The target is a CARD domain-containing protein from Bursaphelenchus.

Target sequence: MNITEHSAEIPLNPSRQQLEHEKSLNMERVRKQLTDVNIRDLVPTLVARQVLRTYEMSTVYSKTDPDGQLDKLIELLRTRNHWLGPLIDALIRSGQTTVAENLLRHTQSEM

Starting nanobody, numbered sequentially like the target: DVQLQASGGGSVQAGGSLRLSCVASQNILGFYAMGWYRQVPGSQRERVALITKSSTDYAGSVEGRFTISRDNAKNSIYLQMNNLKPEDSAVYYCRALSSGPYWGQGTQVTVSS

Backbone model:
């Protein structure tokens, strides 16, 4: 056991811990948690945090209904690394802090 | 495991100020957010303030009077509490929002008339 055994004996790097947490999330539950959130309010922060590119912002905005915007956002998030922290930040900035807390609280029990 | 050590509570007259501190055992850049919650006996803990890398959020009852801040080099967050009122009396808890629920020990704040 070369590198792997060494890693098992040291504390997890916070960035590695976040990546592992993100991979464990059930995206259908994430979608459900966001059902009543105005998706348009999240996009500017997600662009600023480089989760979404500017042209992807347009694809979300082009959907005419909230479910379509949510579906597009979820589709884009599934293809990203490091999306959960920026999403939590966007939720808090948009006044959706309770949603952010619930999203994190419930994800621990889902794989 | 994450350990959070909260301090700075005490007794103060109404209109006074206190500053709470919370030191984490890990690099706080690894958390999604950190914040302060408070609880009076017989009630649920209520959110007072949260801070992320780029944003803050406050309960309406404390906005304009309380300021949350962070110092990444010291792995700490702070709560500056100004113009304290008797209804601010509670046990204050530090929290880190991460893959698990991490809470600090409570620190008592008592505001007398």
């Amino acid at each position: 056991m070369n590198i792997t055994e060494h890693s098992a004996e040291i504390p997890l790097n916070p960035s590695r811990q976040q990546l592992e947490h993100e991979k464990s999330l059930n995206m259908e539950r994430v979608r459900k948690q966001l059902t009543d959130v105005n998706i348009r309010d999240l996009v500017p922060t997600l662009v600023a945090r480089q989760v979404l590119r500017t042209y992807e912002m347009s694809t979300v905005y082009s959907k005419t209904d909230p479910d379509g915007q949510l579906d597009k956002l979820i589709e884009l998030l599934r293809t990203r690394n490091h999306w959960l922290g920026p999403l939590i930040d966007a939720l808090i900035r948009s006044g959706q802090t309770t949603v952010a807390e619930n999203l994190l609280r419930h994800t621990q029990s889902e794989m | 495991d994450v350990q959070l050590q909260a301090s700075g509570g005490g007794s103060v007259q109404a209109g006074g100020s206190l500053r709470l501190s919370c030191v984490a055992s890990q690099n706080i850049l690894g958390f999604y957010a950190m914040g302060w919650y408070r609880q009076v006996p017989g009630s649920q803990r209520e959110r007072v303030a949260l801070i992320t890398k780029s944003s803050t959020d406050y309960a309406g009852s404390v906005e304009g009077r309380f300021t949350i801040s962070r110092d990444n080099a010291k792995n700490s967050i702070y709560l500056q509490m100004n113009n304290l009122k008797p209804e601010d009396s509670a046990v204050y808890y530090c929290r880190a929002l991460s893959s698990g629920p991490y809470w600090g020990q409570g620190t008592q704040v008592t505001v007398s008339s």

All structures and effects on binding described here come from computational prediction, and none from a laboratory measurement.

## Mutant 1: Leu97Arg

Q: What does Leu97Arg, in the binder's CDR3, do to the starting design?

A: Predicted affinity falls sharply. Leu97 rests against target Leu104, whereas with arginine the binder finds no reliable placement. A charged group probably suits this hydrophobic contact poorly, and nearby target Arg105 may repel it. The starting design stays.

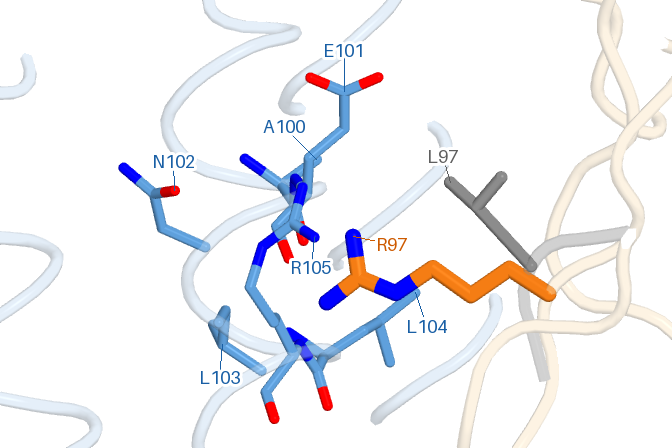
Leu97Arg overlaid on the earlier pose, with the old side chain gray, the new one orange, and target residues, including Leu104 and Arg105, blue. These views use one predicted model apiece and draw its polar contacts as dashes; the discussion ignores those that don't recur across predictions.

## Mutant 2: Asp57Gln and Ser99Pro

Q: How does the binder fare with Asp57Gln in CDR2 and Ser99Pro in CDR3?

A: It is a much poorer predicted binder, so neither is kept. Gln57 touches target Thr97 without the aspartate's hydrogen bond, and Pro99 gives up the serine's contact with target His21. Binder Gly30 and Tyr32 also lose their hydrogen bonds to target Gln18 and His21. Proline may distort the loop, but either substitution could be responsible.

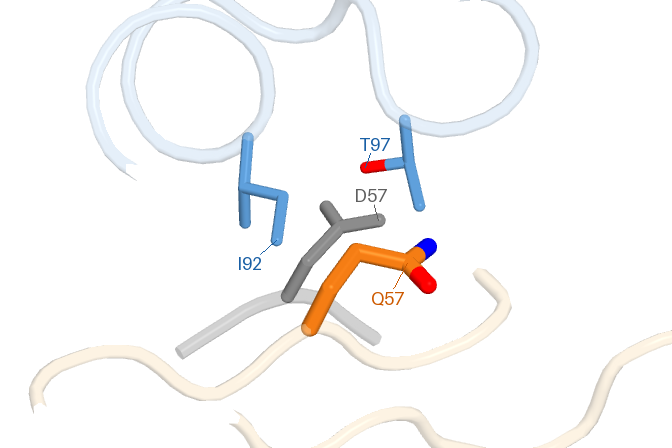
Asp57Gln beside target Ile92 and Thr97.

## Mutant 3: Phe31Arg

Q: Binder Phe31, in CDR1, only grazes target Gln18. What follows from Phe31Arg?

A: The substitution is computed to be strongly unfavorable and is dropped. Arg31 forms a salt bridge with target Glu110 and a backbone hydrogen bond with target Met111. However, the binder shifts, and its Gly30 and Tyr32 again lose their hydrogen bonds. The new contacts seem not to repay that disruption.

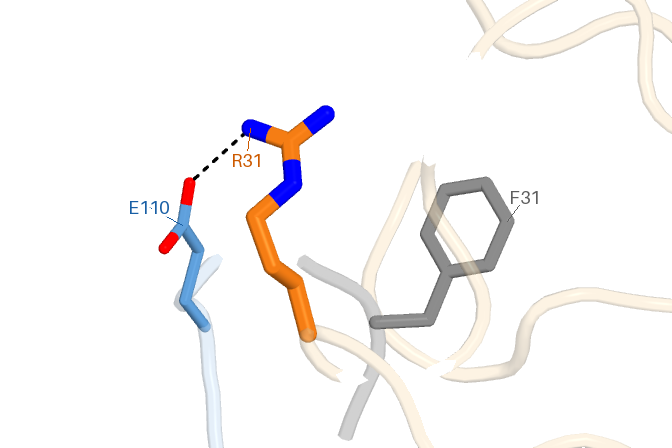
Phe31Arg near target Glu110, with the old binder overlaid on the new pose.

## Mutant 4: Leu50Ile and Ser99Arg

Q: What happens with Leu50Ile in CDR2 and Ser99Arg in CDR3?

A: Predicted affinity rises, making this the best design so far. Ile50, branched closer to the backbone, keeps the contact with target Thr97 and adds hydrophobic Ile92. Arg99 still lies against target His21 and is long enough to hydrogen-bond to Ser24. Binder Ser55 also gains a hydrogen bond to target Arg93. Both substitutions may contribute.

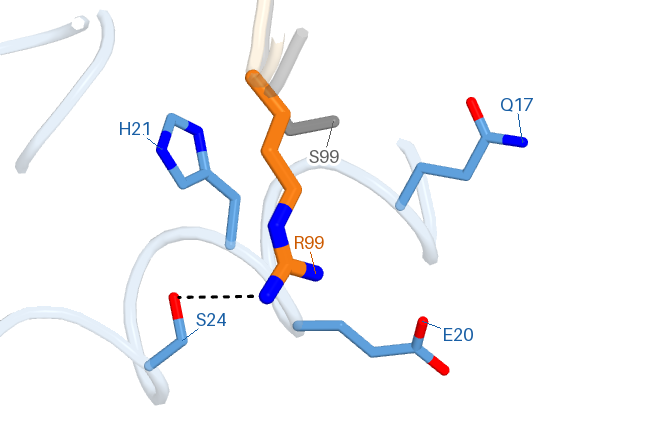
Ser99Arg with target Gln17, Glu20, His21 and Ser24.

## Mutant 5: Arg95Tyr and Leu97His

Q: On that new background, what comes of Arg95Tyr and Leu97His in CDR3?

A: The mutant is a far poorer predicted binder and is set aside. Previously, Arg95 pairs with target Glu101, despite sitting near positive Arg105, and Leu97 contacts target Leu104. The mutant cannot be placed with confidence. Losing the salt bridge, making a hydrophobic contact more polar, or both could explain this.

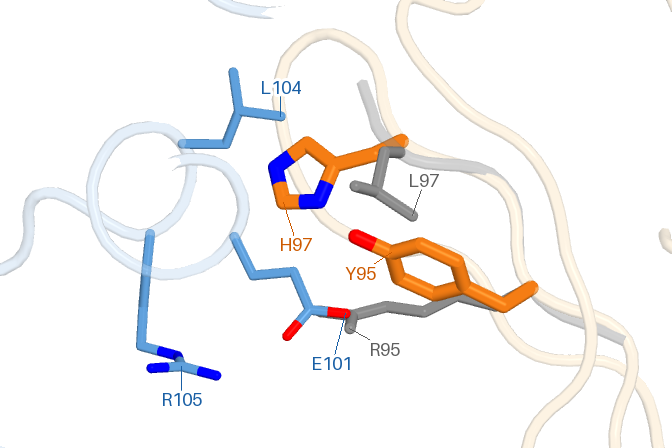
Arg95Tyr and Leu97His overlaid on the earlier pose, by target Glu101, Leu104 and Arg105.

## Mutant 6: Ser55Arg

Q: What is the effect of Ser55Arg in CDR2?

A: It is computed to be highly unfavorable, and serine stays. Ser55 hydrogen-bonds to target Asp89 and Arg93, while the mutant has no dependable binding arrangement. Arginine could in principle pair with the aspartate, but it probably crowds this spot and brings its charge too close to target Arg93.

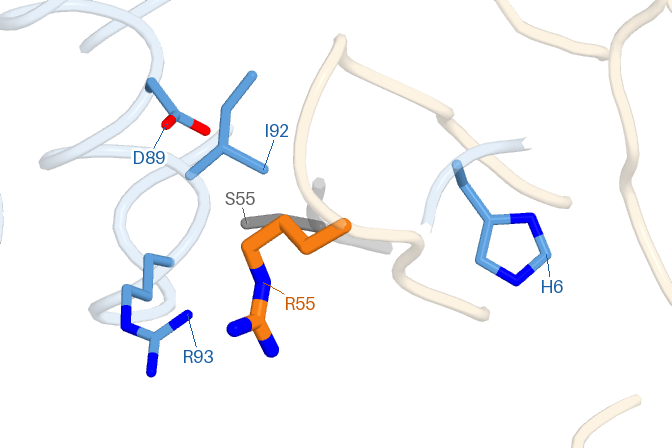
Ser55Arg with target Asp89, Ile92 and Arg93.

## Mutant 7: Leu29Arg and Arg99Phe

Q: Where do Leu29Arg in CDR1 and Arg99Phe in CDR3 take the design?

A: Predicted affinity is about the same, and neither is adopted. Binder residue 29 merely brushes target Gln18 in both forms. Phe99 keeps the contact with target His21, losing the hydrogen bond to target Ser24 while its backbone gains one to target His106. These changes may roughly cancel.

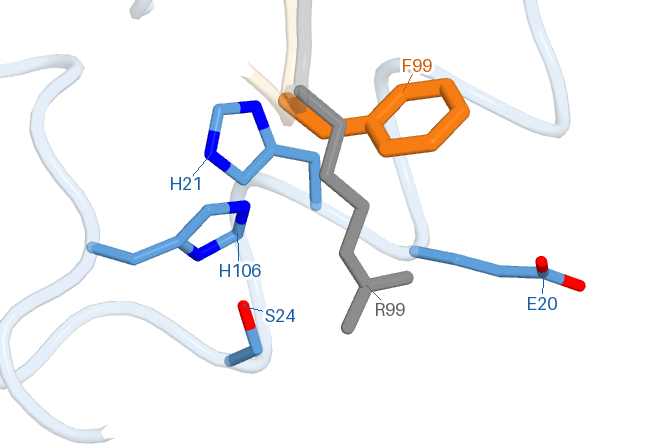
Arg99Phe with target His21, Ser24 and His106.

## Mutant 8: Tyr32Phe

Q: Tyr32Phe removes a hydroxyl from CDR1. How does the prediction respond?

A: Predicted affinity falls steeply, so tyrosine remains. Both rings sit among target Gln18, His21, Leu84, Gly85, Ile88 and Leu104, but phenylalanine cannot make the hydrogen bond to His21. Binder Tyr37 also loses its packing against target Glu101. Filling this pocket is apparently not enough, and the hydroxyl may hold the ring in position.

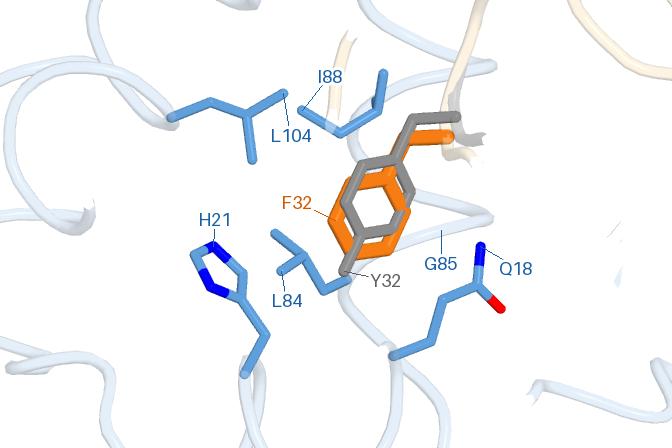
Tyr32Phe among target Gln18, His21, Leu84, Ile88 and Leu104.

## Mutant 9: Thr56Tyr

Q: Binder Thr56, in CDR2, has no consistent contact with the target. What does Thr56Tyr do?

A: It gives a better predicted binder, now the best design so far. Tyr56 only skims target Ile92, and binder Arg95 is no longer close to the like charge of target Arg105. Reduced repulsion might help, but the contacts do not clearly explain the gain.

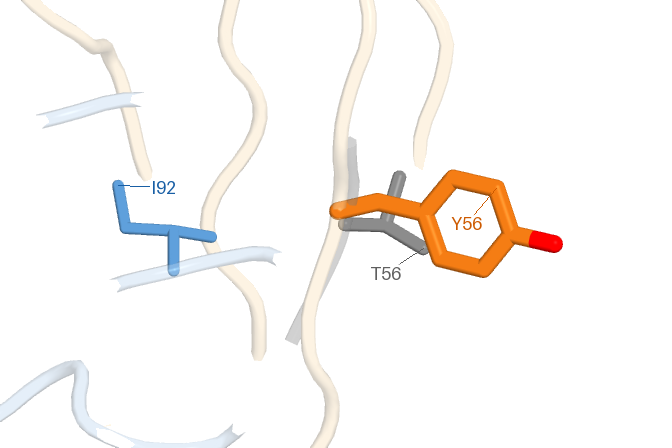
Thr56Tyr beside target Ile92.

## Mutant 10: Tyr32Arg

Q: With Tyr56 carried forward, how does Tyr32Arg in CDR1 fare?

A: This substitution is computed to be very unfavorable and is discarded. Tyrosine's packing and its hydrogen bond to target His21 give way to a complex with no trustworthy pose. Arginine can donate hydrogen bonds, but burying its charge among target Leu84, Ile88 and Leu104 is probably costly.

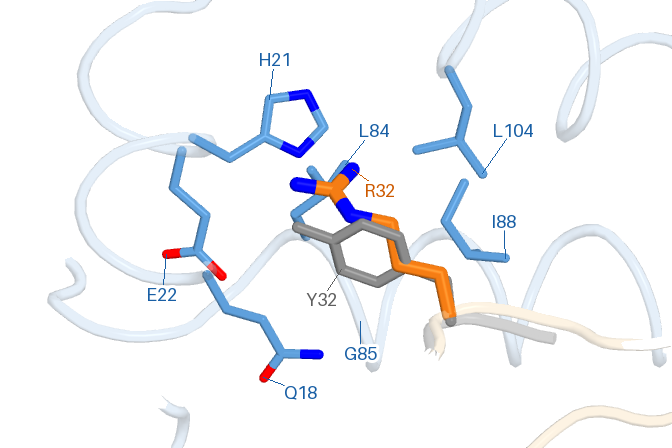
Tyr32Arg overlaid on the earlier pose, among target His21, Leu84, Ile88 and Leu104.

## Mutant 11: Tyr32Met and Ser55Gly

Q: What about Tyr32Met in CDR1 together with Ser55Gly in CDR2?

A: Predicted affinity falls a long way, and both are rejected. The binder's placement becomes uncertain. Methionine lacks the ring and hydroxyl that engage the pocket at target His21, and glycine removes the serine hydroxyl beside target Asp89 and Arg93. The earlier Tyr32 mutants make methionine a suspect, though glycine may also contribute.

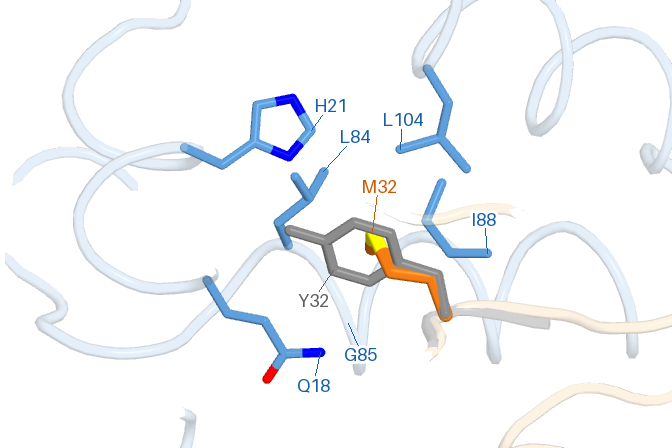
Tyr32Met overlaid on the earlier pose, among target Gln18, His21, Ile88 and Leu104.

## Mutant 12: Gly100Lys

Q: What does adding a positive charge to CDR3 through Gly100Lys do?

A: It is computed to be roughly neutral, so glycine stays. Neither residue makes lasting contact with the target, which suggests that lysine's charge remains in solvent. A hydrogen bond appears between binder Ser54 and target Arg49, without evident benefit.

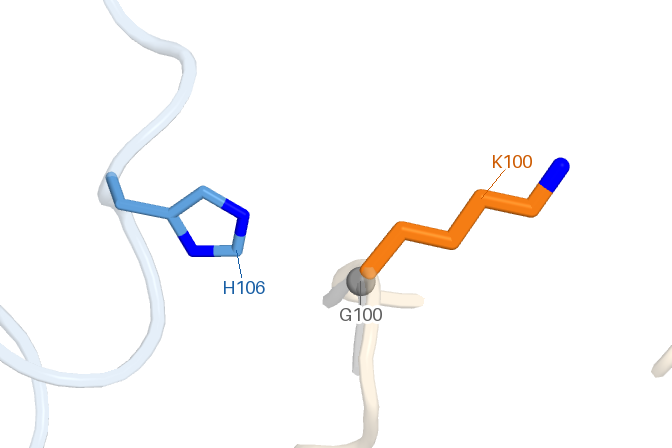
Gly100Lys near target His106.

## Mutant 13: Tyr56Trp

Q: How does a larger ring in CDR2, from Tyr56Trp, compare?

A: The mutant is a comparable predicted binder, and tyrosine is retained. Tryptophan likewise makes only glancing contact with target Ile92, so its extra surface seems to go unused. Binder Ser54 again gains a hydrogen bond to target Arg49.

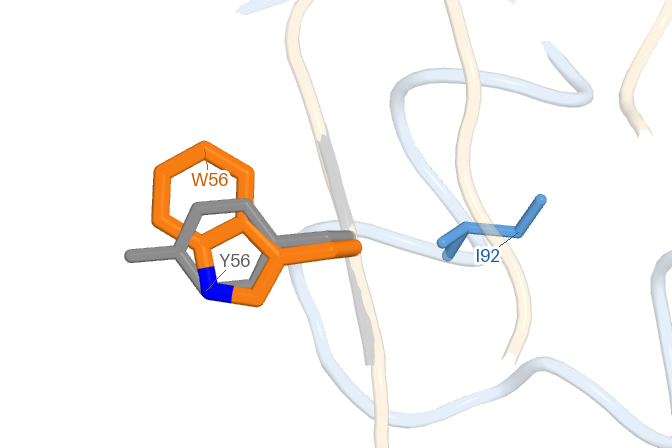
Tyr56Trp beside target Ile92.

## Mutant 14: Tyr56Leu and Leu97Arg

Q: What results from pairing Tyr56Leu in CDR2 with Leu97Arg in CDR3?

A: The pair is computed to be strongly unfavorable and is not kept. Beforehand, Tyr56 lightly touches target Ile92, and Leu97 lies against target Glu101 and Leu104. Afterwards, no convincing pose emerges. Leu97Arg alone does similar damage in the starting design, making it the likelier cause, while the effect of Tyr56Leu remains unknown.

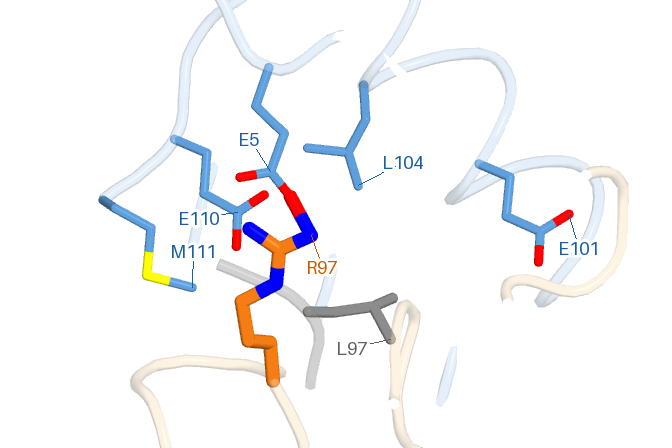
Leu97Arg with target Glu101, Leu104, Glu110 and Met111.

## Mutant 15: Ser54Ile and Pro101Leu

Q: How do Ser54Ile in CDR2 and Pro101Leu in CDR3 affect the binder?

A: Predicted affinity rises, and this becomes the best design so far. Ile54 trades a hydrogen bond to target Asp89 for packing against target Arg49 and Asp89, keeping its backbone bond to target Arg93. Leu101 reaches target Glu101 and Arg105, where proline has no stable contact. Both may exploit the carbon stems of charged side chains, though neither is tested alone.

Binder Lys53 also gains contact with target Ile10 and a hydrogen bond to the backbone of target Pro11. These gains apparently outweigh the costs: binder Asp57 loses its bond to target Thr97, binder Arg47 stops packing against target Glu101, and binder Arg95 is again near target Arg105.

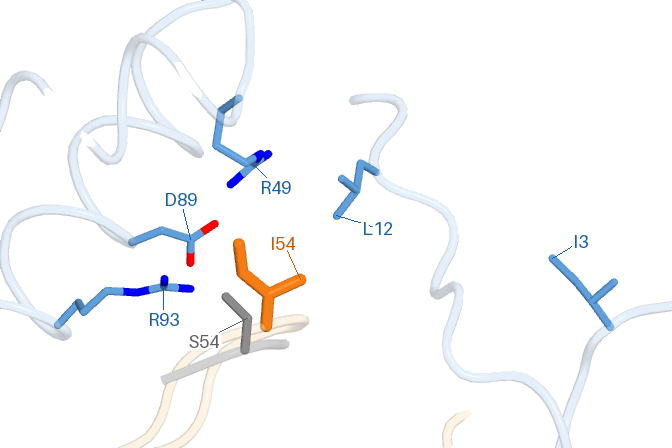
Ser54Ile with target Arg49, Asp89 and Arg93.

## Mutant 16: Tyr32Leu and Leu101Met

Q: What happens with Tyr32Leu in CDR1 and Leu101Met in CDR3?

A: The result is a much poorer predicted binder, and neither is retained. Leu32 reaches only target Leu84 and Leu104, losing the rest of the pocket and the His21 hydrogen bond. Met101 keeps target Arg105 but loses target Glu101. The binder shifts, breaking the hydrogen bonds from its Gly30 and Lys53. Losing tyrosine is plausibly the main cause, although the substitutions are not separated.

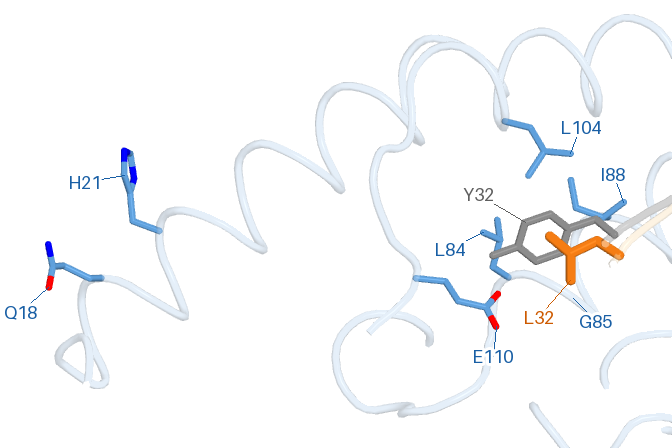
Tyr32Leu with target His21, Leu84, Ile88 and Leu104.

## What this target wants

The best design overall is mutant 15, a far better predicted binder than the start, with a confidently modelled interface. It carries Leu50Ile, Ser54Ile, Thr56Tyr, Ser99Arg and Pro101Leu.

Final sequence: DVQLQASGGGSVQAGGSLRLSCVASQNILGFYAMGWYRQVPGSQRERVAIITKISYDYAGSVEGRFTISRDNAKNSIYLQMNNLKPEDSAVYYCRALSRGLYWGQGTQVTVSS

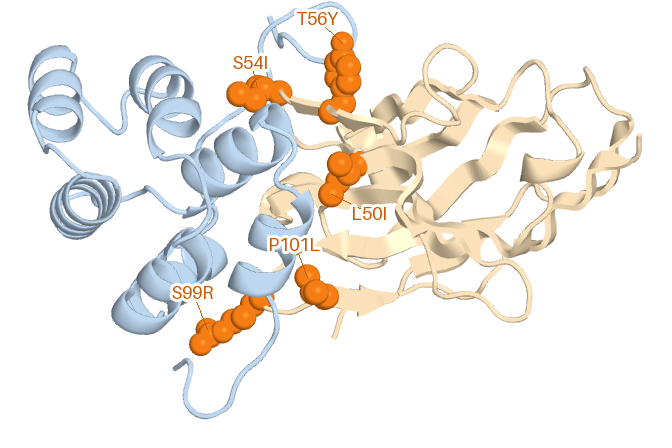
The final complex, with the target pale blue, the binder pale orange and side chains that differ from the start as orange spheres.

The predictions favor tyrosine at binder position 32, with its ring in a largely hydrophobic pocket and its hydroxyl bonded to target His21. They also favor leucine at 97 against target Leu104, and a small serine at 55 beside target Arg93. Binder Tyr37, Arg47 and Arg95 supply polar and positive partners for target Glu101, though none is tested alone.

Around this core, the favored designs have branched hydrophobic residues at binder positions 50, 54 and 101 and arginine at 99, all introduced in pairs. Phenylalanine also appears tolerated at 99, and either tyrosine or tryptophan serves at 56.

The predictions argue against replacing binder Tyr32, even with phenylalanine, and against arginine at binder positions 31, 55 or 97. They favor added contacts that leave the CDR1 hydrogen bonds to target Gln18 and His21 intact.